The target is the flagellar assembly factor FliW from Armatimonadota.

Target sequence: MPLLPGTRFGDVEFADADVIQFEQGLIGFDALKRFLLIPSKEGSAFAWLQSVDEPTLSFLVTDPALFVDEYEPILSESLRVEMRLLDSTPRLLLTTVSIPHGRPEQTSLNLAGPILINVQERIGRQFVVENEAYTIKYRVFSGREIEERPAA

Starting minibinder sequence: MERLLSPEERKARFRRQIAMLRAAAEKLEKSNPEAAEQLRRMAGRFEPQVEKIENGDPTISLKLPDEILLAFINLVATGTQEAMRAFVEAILN

Backbone model:
């Protein structure tokens, strides 16, 4: 079994069958084409999209439907063909999660750049959605102010 | 990739978590009505996920582990830096 050393999880064993192919990489990381999807906990909606090609790079992702009302980006016909998606083909629709260091109350989801994964074919694609409601920094906590108190 | 729960198991978990959110909202109604409303809104967001599973929607609905959901409930209820750290730690572990 291949070993991926030096990740945030230490050395990760993986099977070649676990690898998800992103032929166009991720936005800003075009050269990184091979990823693992590592759940934070068993069956969790929070997972890490871990680069196989650059072990120090991983991206926290989640299911936006848990945090966003009616998140239904349109999948163009060309995207469906590229992703080998028939009407019933199982797929994941995920977004990256940004948790700013020292400012976790500003946690946001990138609704403008969702990640689509065909779980059967093991291929993935991050694509751009042109919808003003789907922002790059959708604040998960924007309807609630998080109180910070200096410690005594 | 980790094994996915069956459709029936996923529905049961969403229904249980909807009940958890609504019970927490009821407990907070008098002391923190804004938090109660946020928890009810999340429960309302989970209900369509049950319907999607029943209708065979091919987009896989994922769930929060109970630990993460409870940390989120506590964060919404208290709004403290400690609760926020606990929520972030539950996600990142």
């Amino acid at each position: 079994m291949p070993l991926l050393p030096g990740t945030r999880f230490g050395d990760v064993e993986f099977a070649d069958a676990d690898v998800i192919q992103f032929e166009q990489g991720l936005i800003g990381f075009d050269a990184l084409k091979r990823f693992l999807l590592i759940p934070s906990k068993e069956g969790s909606a929070f997972a890490w999209l871990q680069s196989v090609d650059e072990p120090t790079l991983s991206f926290l992702v989640t299911d936006p439907a848990l945090f966003v009302d009616e998140y239904e980006p349109i999948l163009s016909e060309s995207l469906r063909v590229e992703m080998r998606l028939l009407d019933s083909t199982p797929r994941l629709l995920l977004t990256t999660v940004s948790i700013p260091h020292g400012r976790p109350e500003q946690t946001s989801l990138n609704l403008a750049g969702p990640i689509l994964i065909n779980v059967q074919e093991r291929i993935g694609r991050q694509f751009v959605v042109e919808n003003e409601a789907y922002t790059i920094k959708y604040r998960v906590f924007s309807g609630r102010e998080i109180e910070e108190r200096p410690a005594a | 990739m980790e094994r996915l729960l069956s459709p029936e198991e996923r529905k049961a978990r969403f229904r249980r978590q909807i009940a958890m959110l609504r019970a927490a909202a009821e407990k907070l109604e008098k002391s923190n009505p804004e938090a109660a409303e946020q928890l009810r809104r999340m429960a309302g967001r989970f209900e369509p996920q049950v319907e999607k599973i029943e209708n065979g929607d091919p987009t896989i609905s994922l769930k929060l582990p109970d630990e993460i959901l409870l940390a989120f409930i506590n964060l919404v209820a208290t709004g403290t830096q400690e609760a926020m750290r606990a929520f972030v730690e539950a996600i990142l572990n």

All structures and binding effects described here are computed, and however plausible they look, none has been measured.

The first candidate, P58A, is level with the starting design by the score. In a binder loop, P58 rests against target S88 and R91 and shares a backbone hydrogen bond with R91. Alanine keeps all of this, so the proline ring appears dispensable. Binder N93 also gains a backbone hydrogen bond to target K41, without evident benefit. The starting design remains the running best.

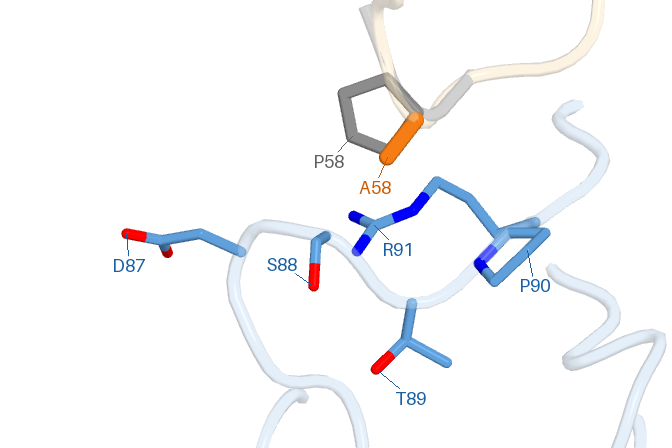
P58A beside target D87 through R91, with the old side chain gray, the new one orange and the target's residues blue. The close-ups each come from a single predicted structure, whose polar contacts are dashed; a bond that most other predictions lack is treated as absent in the text.

I60V/L92K is far inferior by the score. Binder loop residue I60 had nestled among target P90, R91, L92 and V119, pairing its backbone with R91, while the binder's own L92, in helix 4, lay against target W48. The candidate cannot be placed reliably on the target. Trimming one hydrophobic side chain and putting a charge in place of another could each be costly, but the pair does not show which is responsible.

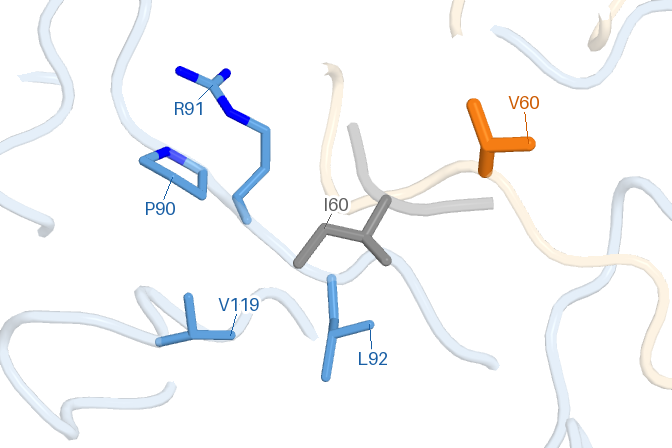
I60V laid onto the earlier design's pose, with target P90, R91, L92 and V119.

By the score, L62G also proves far inferior to the running best. This binder loop leucine contacts target A45, D63 and L92, and its backbone hydrogen-bonds to D63. With glycine, no dependable binding arrangement is predicted. Removing the side chain probably leaves a nonpolar patch uncovered, and it may loosen the loop as well.

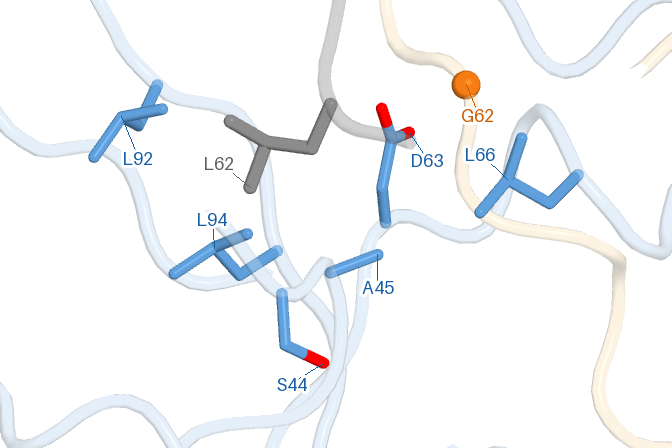
L62G laid onto the earlier design's pose, with target S44, A45, D63, L66, L92 and L94.

The candidate L62E/L64H is inferior by a wide margin of score. It replaces both binder L62 and the nearby loop leucine that lies on target F46 and L66, and its position on the target becomes uncertain. Glutamate would bring a negative charge close to target D63, and histidine is a more polar partner for those hydrophobic residues. Either could explain the result, and neither edit is kept.

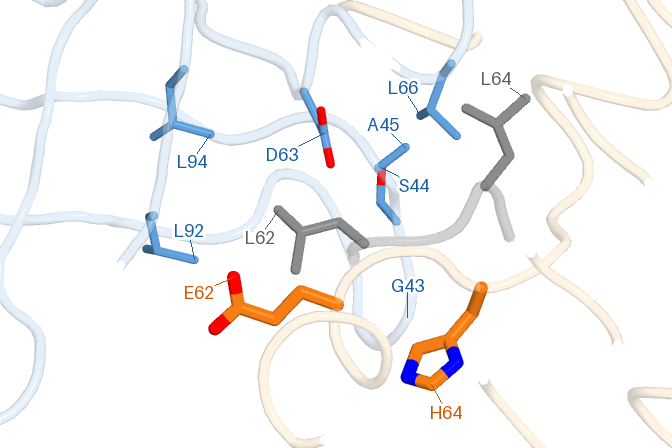
L62E/L64H among target G43, S44, A45, D63, L66, L92 and L94.

E34Q leaves the score essentially unchanged. Binder E34, in helix 2, has no lasting contact with the target, whereas the neutral glutamine hydrogen-bonds to the backbone of target G143. Binder Q38 adds a hydrogen bond to target R144. Such bonds may do little more than replace bonds to water, and the edit is not carried forward.

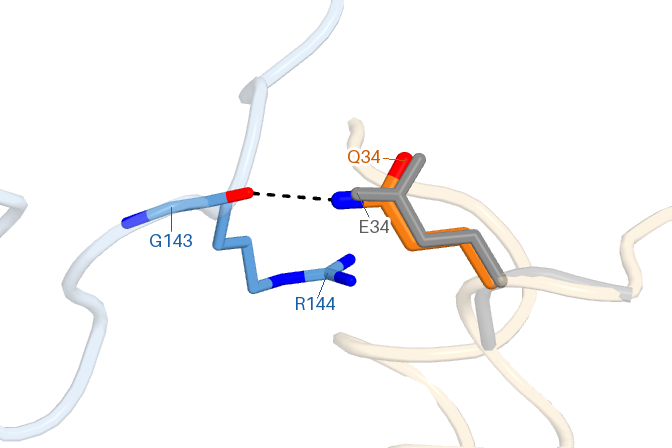
E34Q near target G143 and R144.

With P58Y, the design is far inferior by the score. Tyrosine keeps the contact with target S88 and the backbone bond to R91, but no longer packs against R91. Farther along the loop, binder L62 loses its backbone hydrogen bond to target D63. Since alanine is tolerated here, the likely problem is the bulk of the aromatic ring, which may shift the loop.

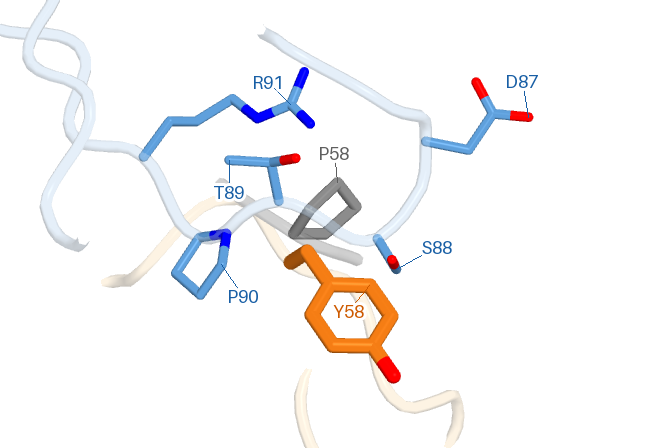
P58Y beside target D87, S88, T89, P90 and R91.

L92T is superior by the score and becomes the running best. At the end of binder helix 4, threonine stays against target W48, as leucine did, and its backbone now hydrogen-bonds to that residue. Elsewhere, binder Q81 meets target E147, while binder R45 loses its bond to the backbone of target L66. A smaller, uncharged side chain may let the helix end settle more comfortably beside the tryptophan.

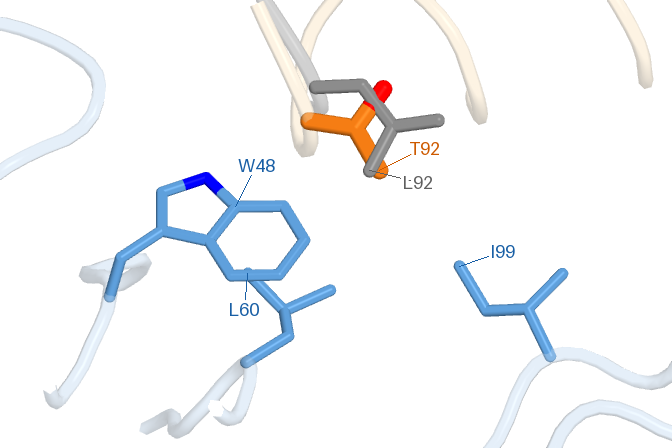
L92T with target W48, L60 and I99.

Made on the L92T design, L62I is inferior by the score. Isoleucine retains the contacts with target A45 and L92 and the backbone bond to D63, but stops packing against D63. Binder V76 loses its bond to target R144, although binder R45 regains its bond to target L66 and binder I68 reaches target K41. Leucine and isoleucine are alike in size and hydrophobicity, so the site seems sensitive to shape, with branching next to the backbone a poorer fit. Leucine stays.

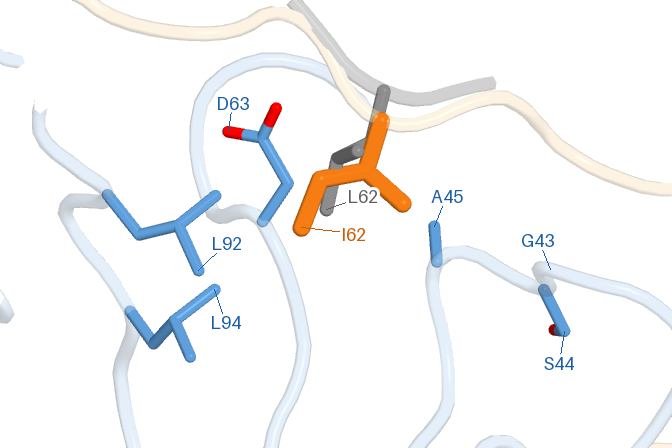
L62I among target G43, S44, A45, D63, L92 and L94.

V76A scores on a par with the running best. This residue of binder helix 3 hydrogen-bonds to target R144 through its backbone, which alanine does too. The contact between binder Q81 and target E147 disappears at no clear cost. The valine side chain seems to add little to predicted binding, and the running best is unchanged.

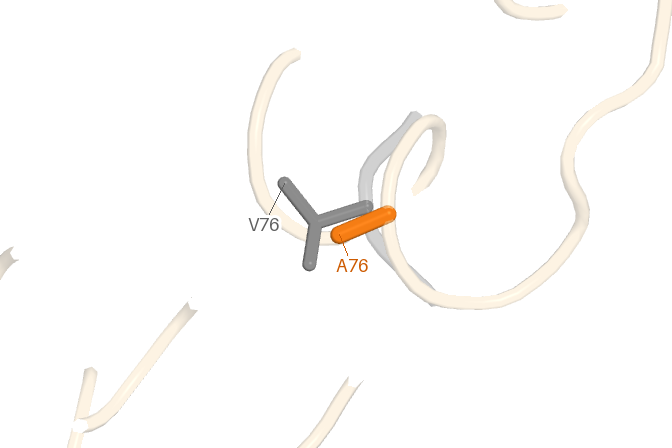
V76A, with no target residue close enough to be drawn.

G79D gives a candidate far inferior by the score. Binder G79, in the loop between helices 3 and 4, forms a backbone hydrogen bond with target E147. The aspartate version yields no trustworthy model of the complex. Repulsion from E147 is conceivable, as is strain in a turn that may rely on backbone angles only glycine adopts easily.

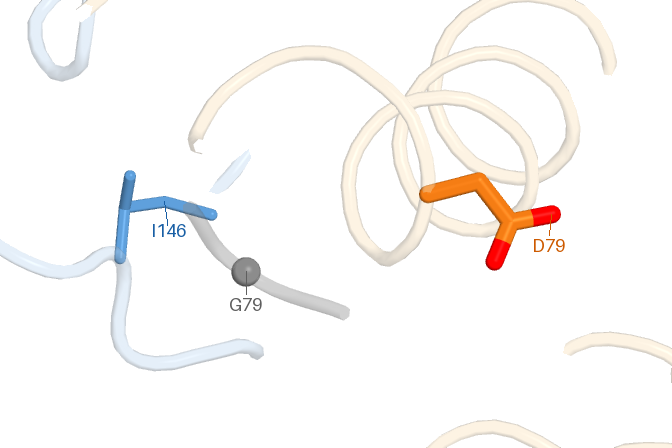
G79D laid onto the earlier design's pose, beside target I146.

At the same position, G79Y is likewise far inferior by the score. Again the binder has no reliable placement, so the fate of its bond to target E147 cannot be read. Because a neutral aromatic residue suffers as an acidic one does, charge alone is an unlikely explanation. A need for glycine's small size or backbone freedom fits both results, and G79 is retained.

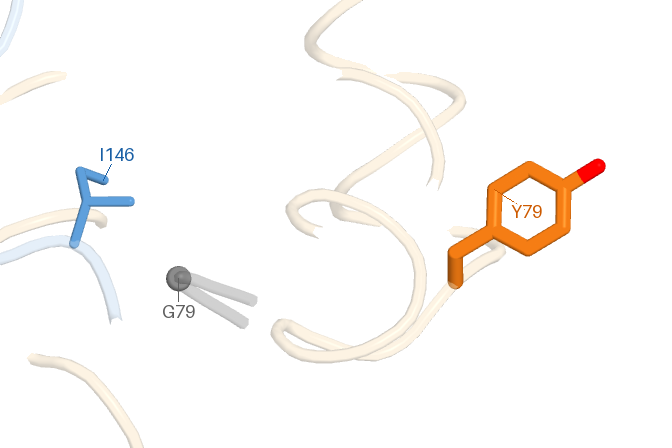
G79Y laid onto the earlier design's pose, beside target I146.

For E67L, the score is far inferior to that of the running best. Binder E67, in helix 3, lies against target K41 and forms a salt bridge with it. Leucine cannot pair with that charge, and the prediction settles on no convincing complex. The salt bridge may help to position the helix, though a hydrophobic residue in a polar setting could be a liability in itself.

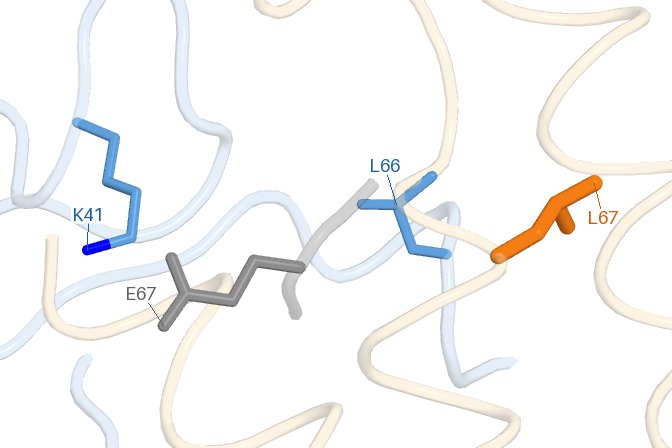
E67L laid onto the earlier design's pose, with target K41 and L66.

E2L/L75A is superior by the score, and both edits join L92T in the running best. In the binder's N-terminal loop, E2 had no stable partner, whereas leucine lies on target L37 and P39, and neighbouring M1 gains contacts with target D18 and I38. In binder helix 3, alanine still touches target F141 as L75 did, and binder Q38 gains a hydrogen bond to the F141 backbone. Hydrogen bonds from binder V76 to target R144, and from binder G79 and Q81 to target E147, are lost. The new hydrophobic contact at the N-terminus is a plausible source of the gain, but neither edit is tested alone, so neither can take the credit.

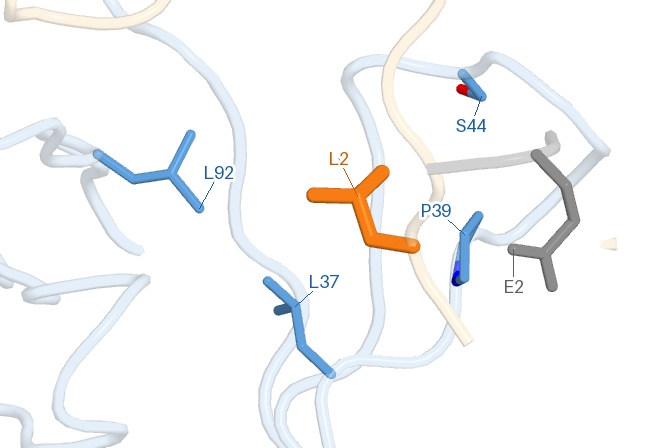
E2L with the old binder laid onto the new pose, near target L37, P39, S44 and L92.

Adding K63V makes the design superior by the score, and the edit is carried forward. Just before the edit, this binder loop residue engages the target only through a backbone hydrogen bond with A45, and valine does the same. The contacts therefore do not explain the gain. One possibility is that valine's preference for an extended backbone steadies this stretch.

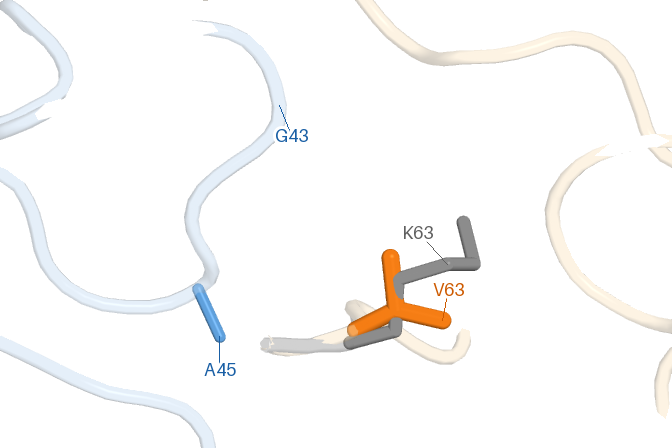
K63V beside target G43 and A45.

A90H is about even with the running best by the score and is not kept. In binder helix 4, alanine and histidine alike only graze target S40 and K41, so the larger side chain appears to find nothing useful. Binder T92 recovers its backbone bond to target W48, which had lapsed in the running best, while binder R45 loses one to the backbone of target F67.

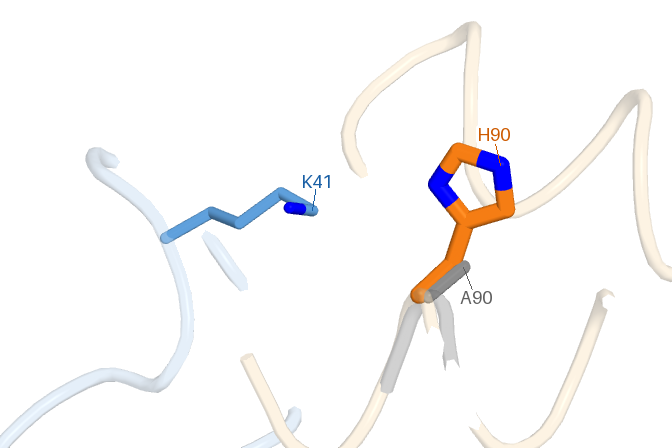
A90H near target K41.

The best design overall carries E2L/K63V/L75A/L92T. It is far superior to the starting design by the score, and its interface is predicted with confidence.

Final sequence: MLRLLSPEERKARFRRQIAMLRAAAEKLEKSNPEAAEQLRRMAGRFEPQVEKIENGDPTISLVLPDEILLAFINAVATGTQEAMRAFVEAITN

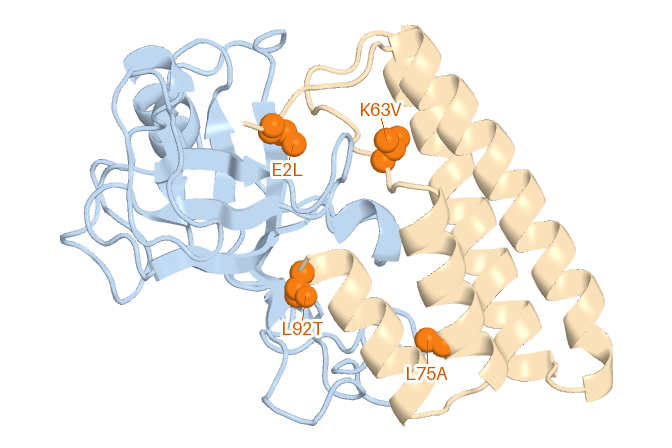
The whole final complex, with the target pale blue, the binder pale orange and the side chains that differ from the start as orange spheres.

Against this FliW, the predictions favor a binder loop that combines backbone pairing with closely fitted hydrophobic side chains. Binder positions 58 and 60 bond to the backbone of target R91, and position 63 to that of target A45. Binder I60, L62 and L64 cover target V119, L92, A45, F46 and L66. Leucine is preferred at 62 over both isoleucine and glycine, while the case for keeping I60 and L64 rests on their contacts and on paired edits. Position 58 accepts proline or alanine, and valine is favored over lysine at 63.

Beyond that loop, the predictions favor binder E67 opposite target K41, glycine at binder position 79, and threonine over leucine at 92, against target W48. Binder L2, on target L37 and P39, and binder A75, on target F141, are supported as a pair. The final model also places binder F72, M84 and F87 around target F141, and binder R45 in a salt bridge with target D69, though no edit tests these. The edits at binder positions 34, 76 and 90 make little difference, and an added hydrogen bond alone is a poor guide to predicted affinity. The changes to avoid in the binder are a bulky ring at 58, shortened or polar replacements for the loop's hydrophobic residues, a hydrophobic residue in place of the acid at 67, and larger residues in place of G79.